# Side-chain swaps in a minibinder for a DUF4362 domain-containing protein

The target was a DUF4362 domain-containing protein from Paenibacillaceae.

Target sequence: MNTRRQCVVFCLIIFLLVSCNKNDGRNVVSDFPKVSKPYHSEQAVKNGDVVNIHGTYFNIEKWKTFLGNLESNQPSKVRITQYTVEGDPIFYELTYDGNLVHYTFDNSMDAFGSDLRRPSTICKSIEKKKSEQGMEGFILKGCDISKTGDTFWFVDQK

Starting binder sequence: MRLIIDEKENTIQMRQEGGMRILKATRFEEIDDGVYRVYLKNGSERILEKHIIDEEKKTADVVIYDKDGELVSESSANYEIIEQ

Co-folded model of the target and the binder:
């Protein structure tokens, strides 16, 4: 009868479990690929960002995948990179933890805007809204910091 | 998308929903009806065309070209003209 008093073998298993916990910590932290300076749109597309260049969109299927993951309660992340006419990127970072949407806005590379210093918020949902022009788009709802959540808009591109 | 043509300050701005600035021209010239040469802070210029869709609702298609005539952007906007 192998008893629970064989702690030596169990201690070795504990060491392996500690190593797995470190890896689990890394899997919870969702890092986006590094942003070069300058951040050309070609690199943004290659990095897997959802990219908007003044109404021309790239990697839009990744946005649709992110939305599908929300509906299925699967953790997911997406970076939307939207370019100004001057060629500056503005970043919209979304991480779905399986329950809530974590959002960070980053306009630090927009030379013609005021840097908001990467404000973040946690929101309950992503919903469609029709603009005054009749354009359908996506907004964040139930954000704990409404001012930050209100910076998010992404068009429902067809 | 909002297009603001400010004739008092001689500026043009374009903003998407959520307040993201798409364009800021620090000076412009209307070179034809609804066609603007716009000057960016860095000295670059663009051609901005405003193609009216609905004058009552103030909607237009906005087309932007670079100095070489290459398409930079195409979008729909509500426009506002701030007159002198």
């Amino acid at each position: 009868m192998n008893t629970r008093r064989q702690c030596v073998v169990f201690c070795l298993i504990i060491f392996l479990l500690v190593s797995c916990n470190k890896n689990d910590g890394r899997n919870v932290v969702s890092d986006f690929p590094k942003v070069s300076k300058p951040y050309h749109s070609e690199q943004a597309v290659k990095n897997g960002d959802v990219v908007n260049i003044h109404g021309t969109y790239f990697n839009i299927e990744k946005w649709k995948t992110f939305l599908g993951n929300l509906e299925s309660n699967q953790p997911s992340k997406v970076r939307i990179t939207q370019y100004t006419v001057e060629g500056d990127p503005i970043f919209y970072e979304l991480t779905y933890d399986g329950n809530l949407v974590h959002y960070t806005f980053d306009n630090s590379m927009d030379a013609f805007g005021s840097d908001l210093r990467r404000p973040s918020t946690i929101c309950k949902s992503i919903e469609k809204k029709k603009s005054e022009q009749g354009m359908e788009g996506f907004i964040l709802k139930g954000c704990d910091i409404s001012k930050t959540g209100d910076t998010f808009w992404f068009v429902d591109q067809k | 998308m909002r297009l603001i043509i400010d004739e008092k300050e001689n500026t043009i701005q374009m903003r998407q929903e959520g307040g993201m600035r798409i364009l800021k021209a620090t000076r412009f010239e209307e070179i034809d009806d609804g066609v603007y040469r716009v000057y960016l802070k860095n000295g670059s210029e663009r051609i901005l065309e405003k193609h009216i869709i609905d004058e009552e609702k103030k909607t237009a298609d906005v087309v932007i070209y670079d100095k070489d005539g290459e398409l930079v952007s195409e979008s729909s906007a509500n426009y506002e003209i701030i007159e002198q």

Every structure and outcome described here was computed from a structural model and remains a plausible but unmeasured prediction.

## The binder's third strand and N-terminus

Design 1 made the swaps M1->Y + R21->L, at the binder's N-terminus and in its third strand. The starting binder could not be placed reliably on the target, so neither old residue had known partners. With both swaps, the complex was predicted to form less readily, and the starting sequence remained the running best. The variant's placement was also uncertain. Losing arginine's charge may have mattered, but the two swaps could not be judged separately.

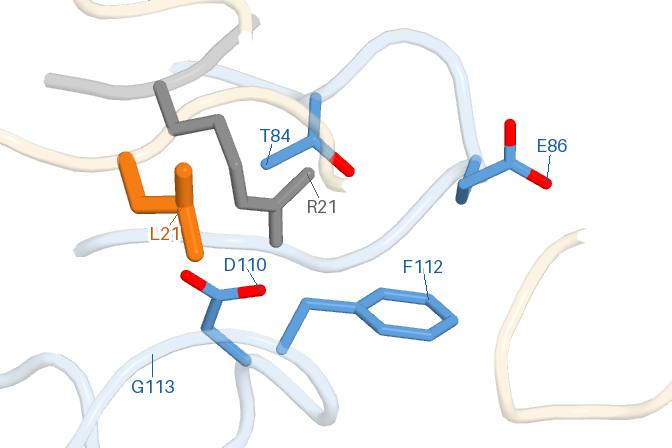
R21->L, with the old side chain in gray, the new one in orange, and target residues T84, E86, D110, F112 and G113 in blue. The close-ups each come from a single predicted structure, whose polar contacts are dashed; the discussion ignores those that don't recur across predictions.

Design 2, M1->Q + L23->Y, replaced two hydrophobic residues in the same regions, neither with established contacts. One would have expected this variant to bind more weakly than the running best. No dependable pose emerged to show whether the polar glutamine or the bulkier tyrosine was responsible.

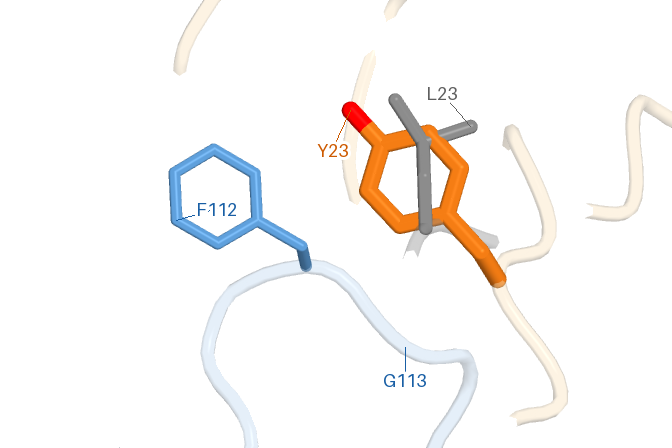
L23->Y, with the old binder laid onto the new pose and target residues F112 and G113 drawn.

Design 3 made the single swap R21->A, cutting the arginine, whose partners were still undefined, back to a methyl group. The swap was worth a look because it impaired predicted binding on its own. Its pose was unresolved, but in a related variant with a clear interface, R21 formed salt bridges with target E86 and D110 and lay against T84 and F112. Alanine probably lacked both the charge and the reach for that site.

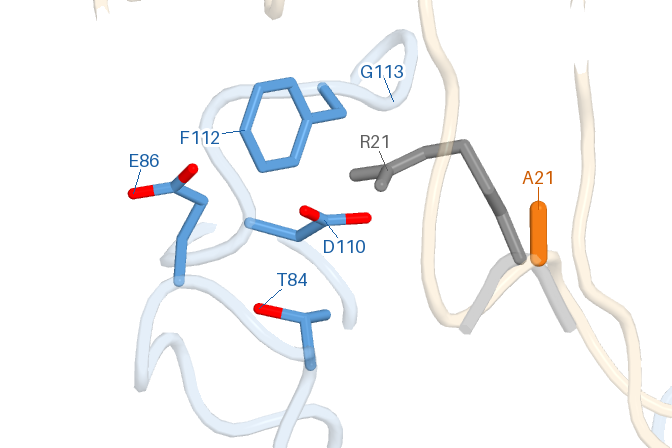
R21->A beside target residues T84, E86, D110, F112 and G113.

## The second strand, its loop and the seventh strand

Design 4, Q16->K + E17->P, altered the end of the binder's second strand and the following loop, where the starting contacts were unknown. The complex was predicted to form less readily, and its geometry stayed uncertain. In the resolved interface, Q16 hydrogen-bonded to target Q82 and Y92, while E17 rested against S131 and W153. Lysine's side chain cannot accept a hydrogen bond as glutamine's can, and proline restricts the backbone, so either could have disturbed this arrangement.

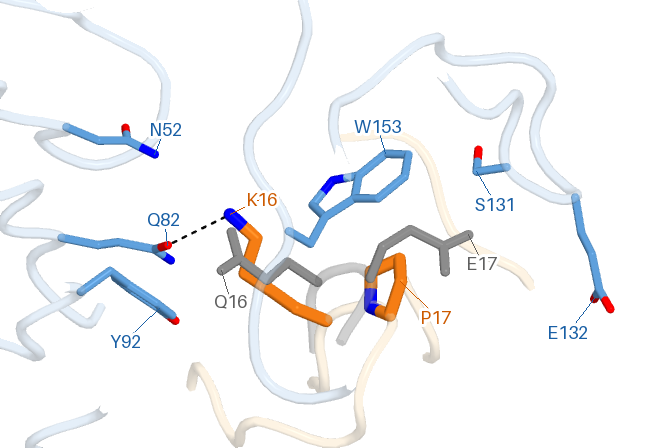
Q16->K + E17->P with target residues N52, Q82, Y92, S131, E132 and W153.

Design 5, N78->E, replaced a seventh-strand amide of uncertain contacts with a longer, negatively charged side chain. Weaker binding than that of the running best was expected. The glutamate could not be located reliably, but N78 hydrogen-bonded to target Q133 in the resolved interface, suggesting that a short, neutral amide suited that partner better.

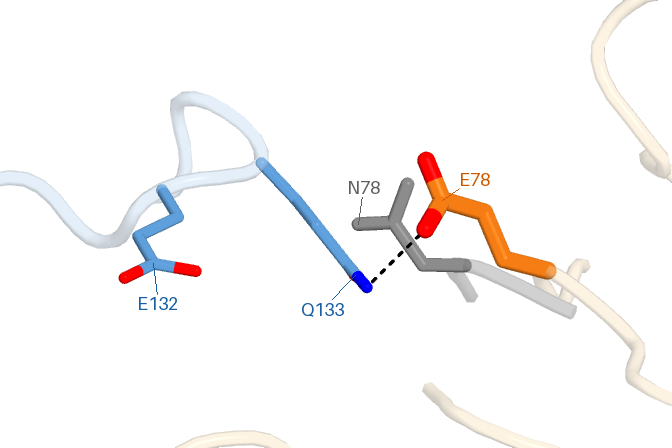
N78->E near target residues E132 and Q133.

## Along the third strand and its neighbours

Design 6, G18->N + L23->F, added a side chain to a binder loop and an aromatic ring to the third strand. Neither old residue had an assignable partner. The pair deserved attention because it impaired modelled binding, though it gave no trustworthy new contacts. Glycine allows turns that most residues disfavor, so the loop may have been strained, but the ring could equally have been responsible.

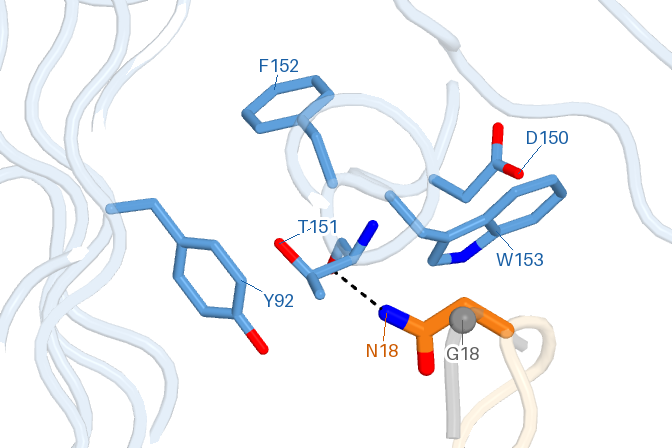
G18->N with target residues Y92, D150, T151, F152 and W153.

Design 7, L23->Q, changed only the leucine, whose starting contacts were unknown. With this swap, the complex was predicted to form less readily. Glutamine's position was uncertain, but L23 lay against target V85 in the resolved interface. A polar amide would probably make a poorer neighbour for valine's methyl groups.

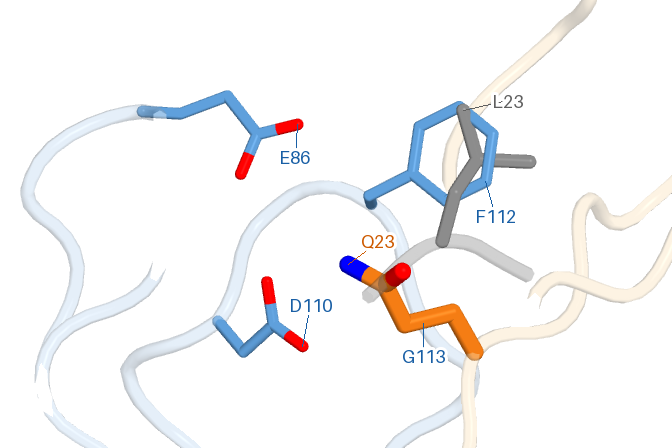
L23->Q, with the old binder superimposed on the new pose and target residues E86, D110, F112 and G113 shown.

Design 8, L23->F + R46->E, paired the phenylalanine with a charge reversal in the binder's fifth strand. What either old residue touched was unclear. One would have expected this variant to hold the target more weakly than the running best, and no reliable contacts explained why. Both designs containing F23 fared worse, which cast suspicion on the ring without isolating its effect.

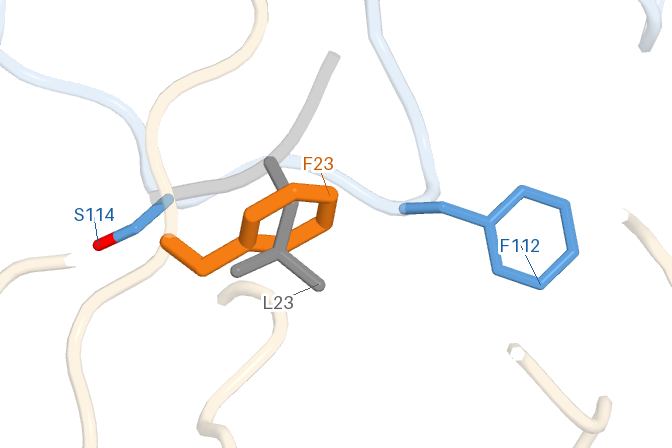
L23->F, with the old binder laid onto the new pose beside target residues F112 and S114.

Design 9, G18->M, put a long hydrophobic side chain in place of the loop glycine, which had no known partner. The swap was informative because it reduced predicted binding by itself. Although the pose remained unsettled, this result and design 6 were both consistent with a loop that needed glycine's small size or flexibility.

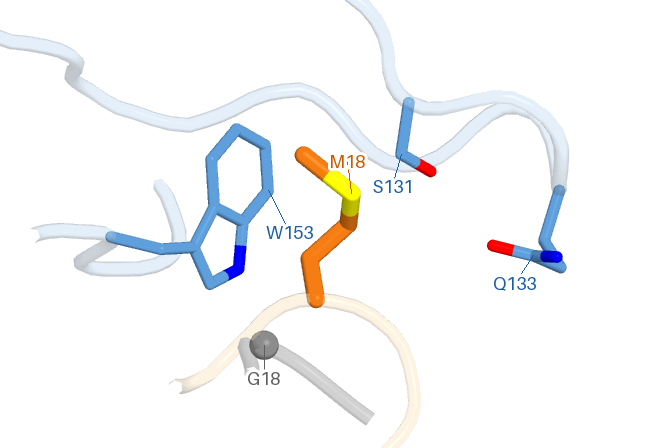
G18->M, with the old binder overlaid on the new pose and target residues S131, Q133 and W153 drawn.

Design 10, M20->Q + L40->K, made hydrophobic positions in the binder's third and fourth strands polar. Neither had defined contacts beforehand. The altered binder was predicted to form its complex less readily, again without a clear pose. L40 rested against target E86 in the resolved interface, so lysine might have seemed a natural partner. Any attraction may have been outweighed by lost packing or by the change at position 20.

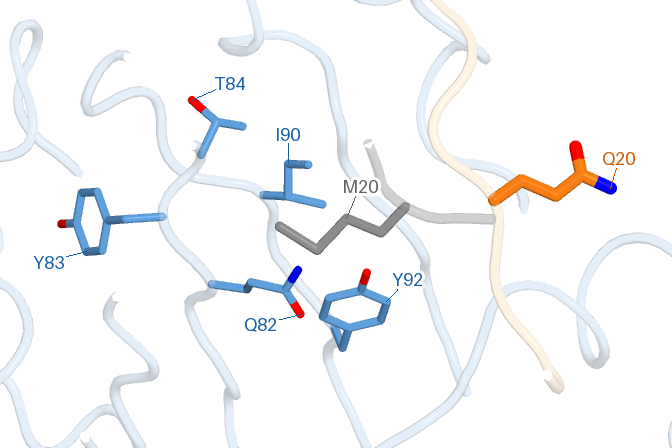
M20->Q among target residues Q82, Y83, T84, I90 and Y92.

Design 11, L23->N, exchanged the leucine, unplaced in the starting model, for a polar residue of similar size. This variant was expected to bind more weakly than the running best. Its contacts could not be assigned, but with both amides disfavored, leucine's hydrophobic character seemed to matter.

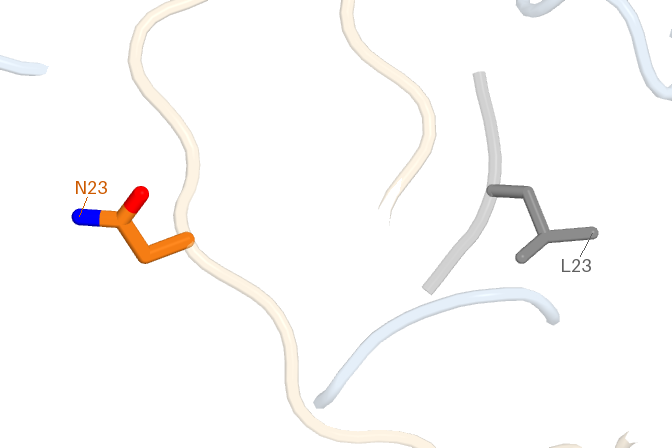
L23->N, with the old binder laid onto the new pose and no target residue near enough to draw.

Design 12, R21->W, put a large aromatic side chain in place of the arginine, whose starting partners were undetermined. The swap merited a look because it left predicted binding about the same, and the running best kept R21. No dependable pose resulted. Since alanine had fared worse, as had the design carrying leucine, tryptophan's broad surface perhaps recovered through packing what was lost in charge.

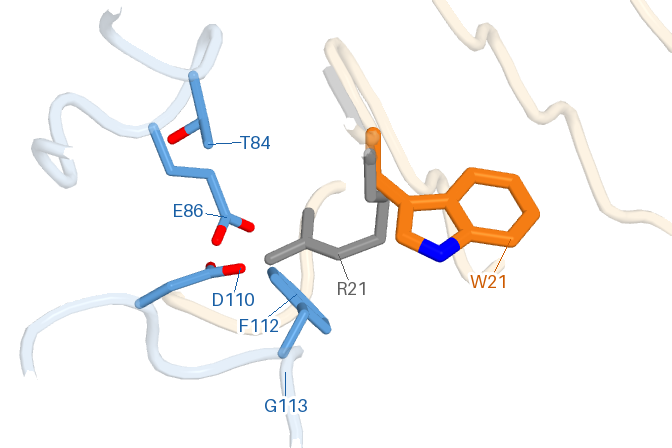
R21->W beside target residues T84, E86, D110, F112 and G113.

Design 13, I22->G, removed a branched third-strand side chain with no established contacts. Without it, the complex was predicted to form less readily, and its arrangement was uncertain. In the resolved interface, the backbone of I22 hydrogen-bonded to the backbone of target V85. Isoleucine favors an extended strand, so flexible glycine probably made that pairing harder to maintain.

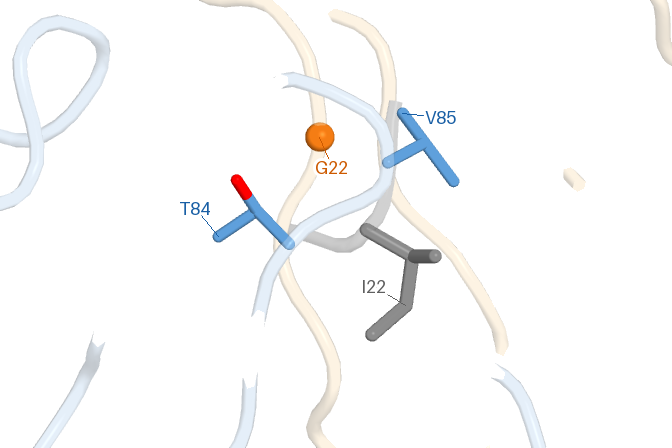
I22->G next to target residues T84 and V85.

Design 14, M20->N + K41->A, shortened a third-strand side chain and removed a positive charge from the loop after the fourth strand. Neither old residue could be placed against the target. One would have expected this variant to bind more tightly, and it became the running best, with both swaps carried forward.

The binder now had a defined pose. N20 hydrogen-bonded to target Y92 and the backbone of T151, and sat against Y92 and F105, while A41 touched target F112. The short amide plausibly supplied hydrogen bonds that methionine could not, and alanine offered the aromatic ring a compact nonpolar surface. Neither swap was tested alone, so the credit belonged to the pair.

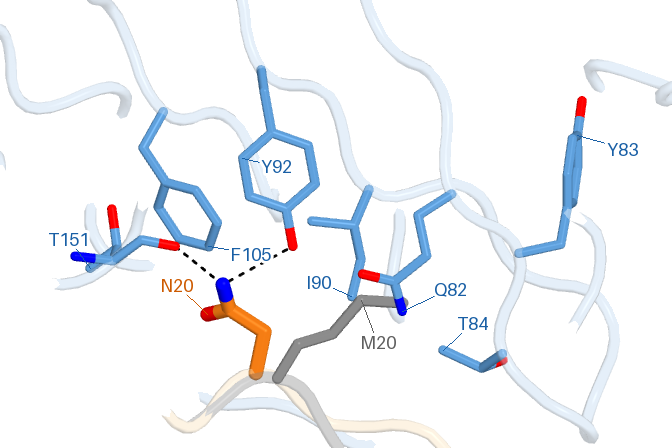
M20->N with target residues Q82, Y83, T84, I90, Y92, F105 and T151.

Design 15, F28->Y, added a hydroxyl to a ring farther along the binder's third strand. F28 had made no persistent contact with the target. The swap was worth examining because it greatly improved predicted binding, and it joined N20 and A41 in the running best. Y28 made no lasting target contact either, so the contacts did not explain the gain. An effect on the binder's own fold was one possibility.

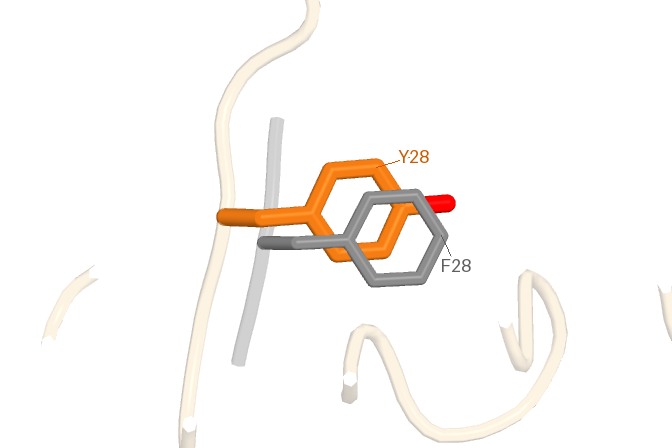
F28->Y, with no target residue close enough to be drawn.

## The seventh strand and the target's H54 loop

Design 16, S73->M, replaced a small polar residue in the binder's seventh strand that had rested against target H54. With this swap, the complex was predicted to form far more readily, and the variant became the running best. M73 lay against the same histidine. Its longer, flexible, sulfur-containing side chain probably covered the ring more fully than serine could.

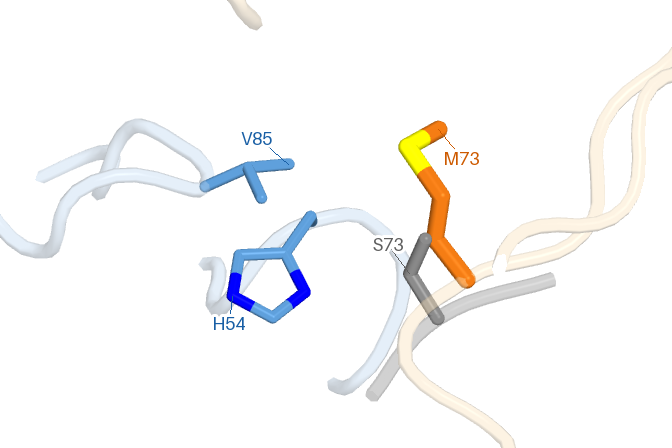
S73->M with target residues H54 and V85.

## The whole interface

The best design overall carried M20->N + F28->Y + K41->A + S73->M. It was predicted to bind far better than the starting binder, and its interface was modelled with confidence.

Final binder sequence: MRLIIDEKENTIQMRQEGGNRILKATRYEEIDDGVYRVYLANGSERILEKHIIDEEKKTADVVIYDKDGELVMESSANYEIIEQ

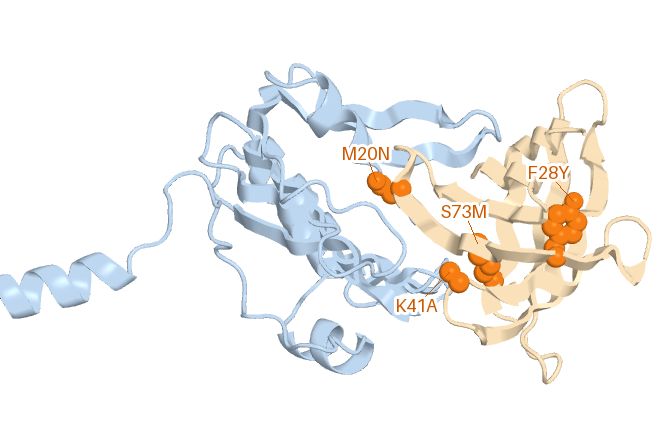
The whole final complex, with the target in pale blue, the binder in pale orange and the side chains that differ from the start as orange spheres.

The predictions favored an interface centred on binder positions 20 to 24. Position 20 suited a short amide facing target Y92, F105 and T151, although asparagine was tested only alongside A41. Position 21 suited arginine, which paired with target E86 and D110 while lying against F112; tryptophan was tolerated. A strand-forming isoleucine at 22 and an aliphatic leucine at 23 met target V85, and the backbone of K24 hydrogen-bonded to target E86.

Around that strand, the favored binder kept amides at 16, for target Q82 and Y92, and at 78, for target Q133. Binder L40, A41 and N42 together covered target E86 and F112. The largest predicted gains came from methionine at 73, against target H54, and tyrosine at 28, which had no steady partner on the target.

The predictions argued against alanine at binder position 21, glycine at 22, polar amides at 23, methionine at 18 and glutamate at 78. Aromatic rings at 23, lysine at 16 or 40, and proline at 17 also appeared in poorer designs, but only in pairs of swaps, so the case against each was less certain.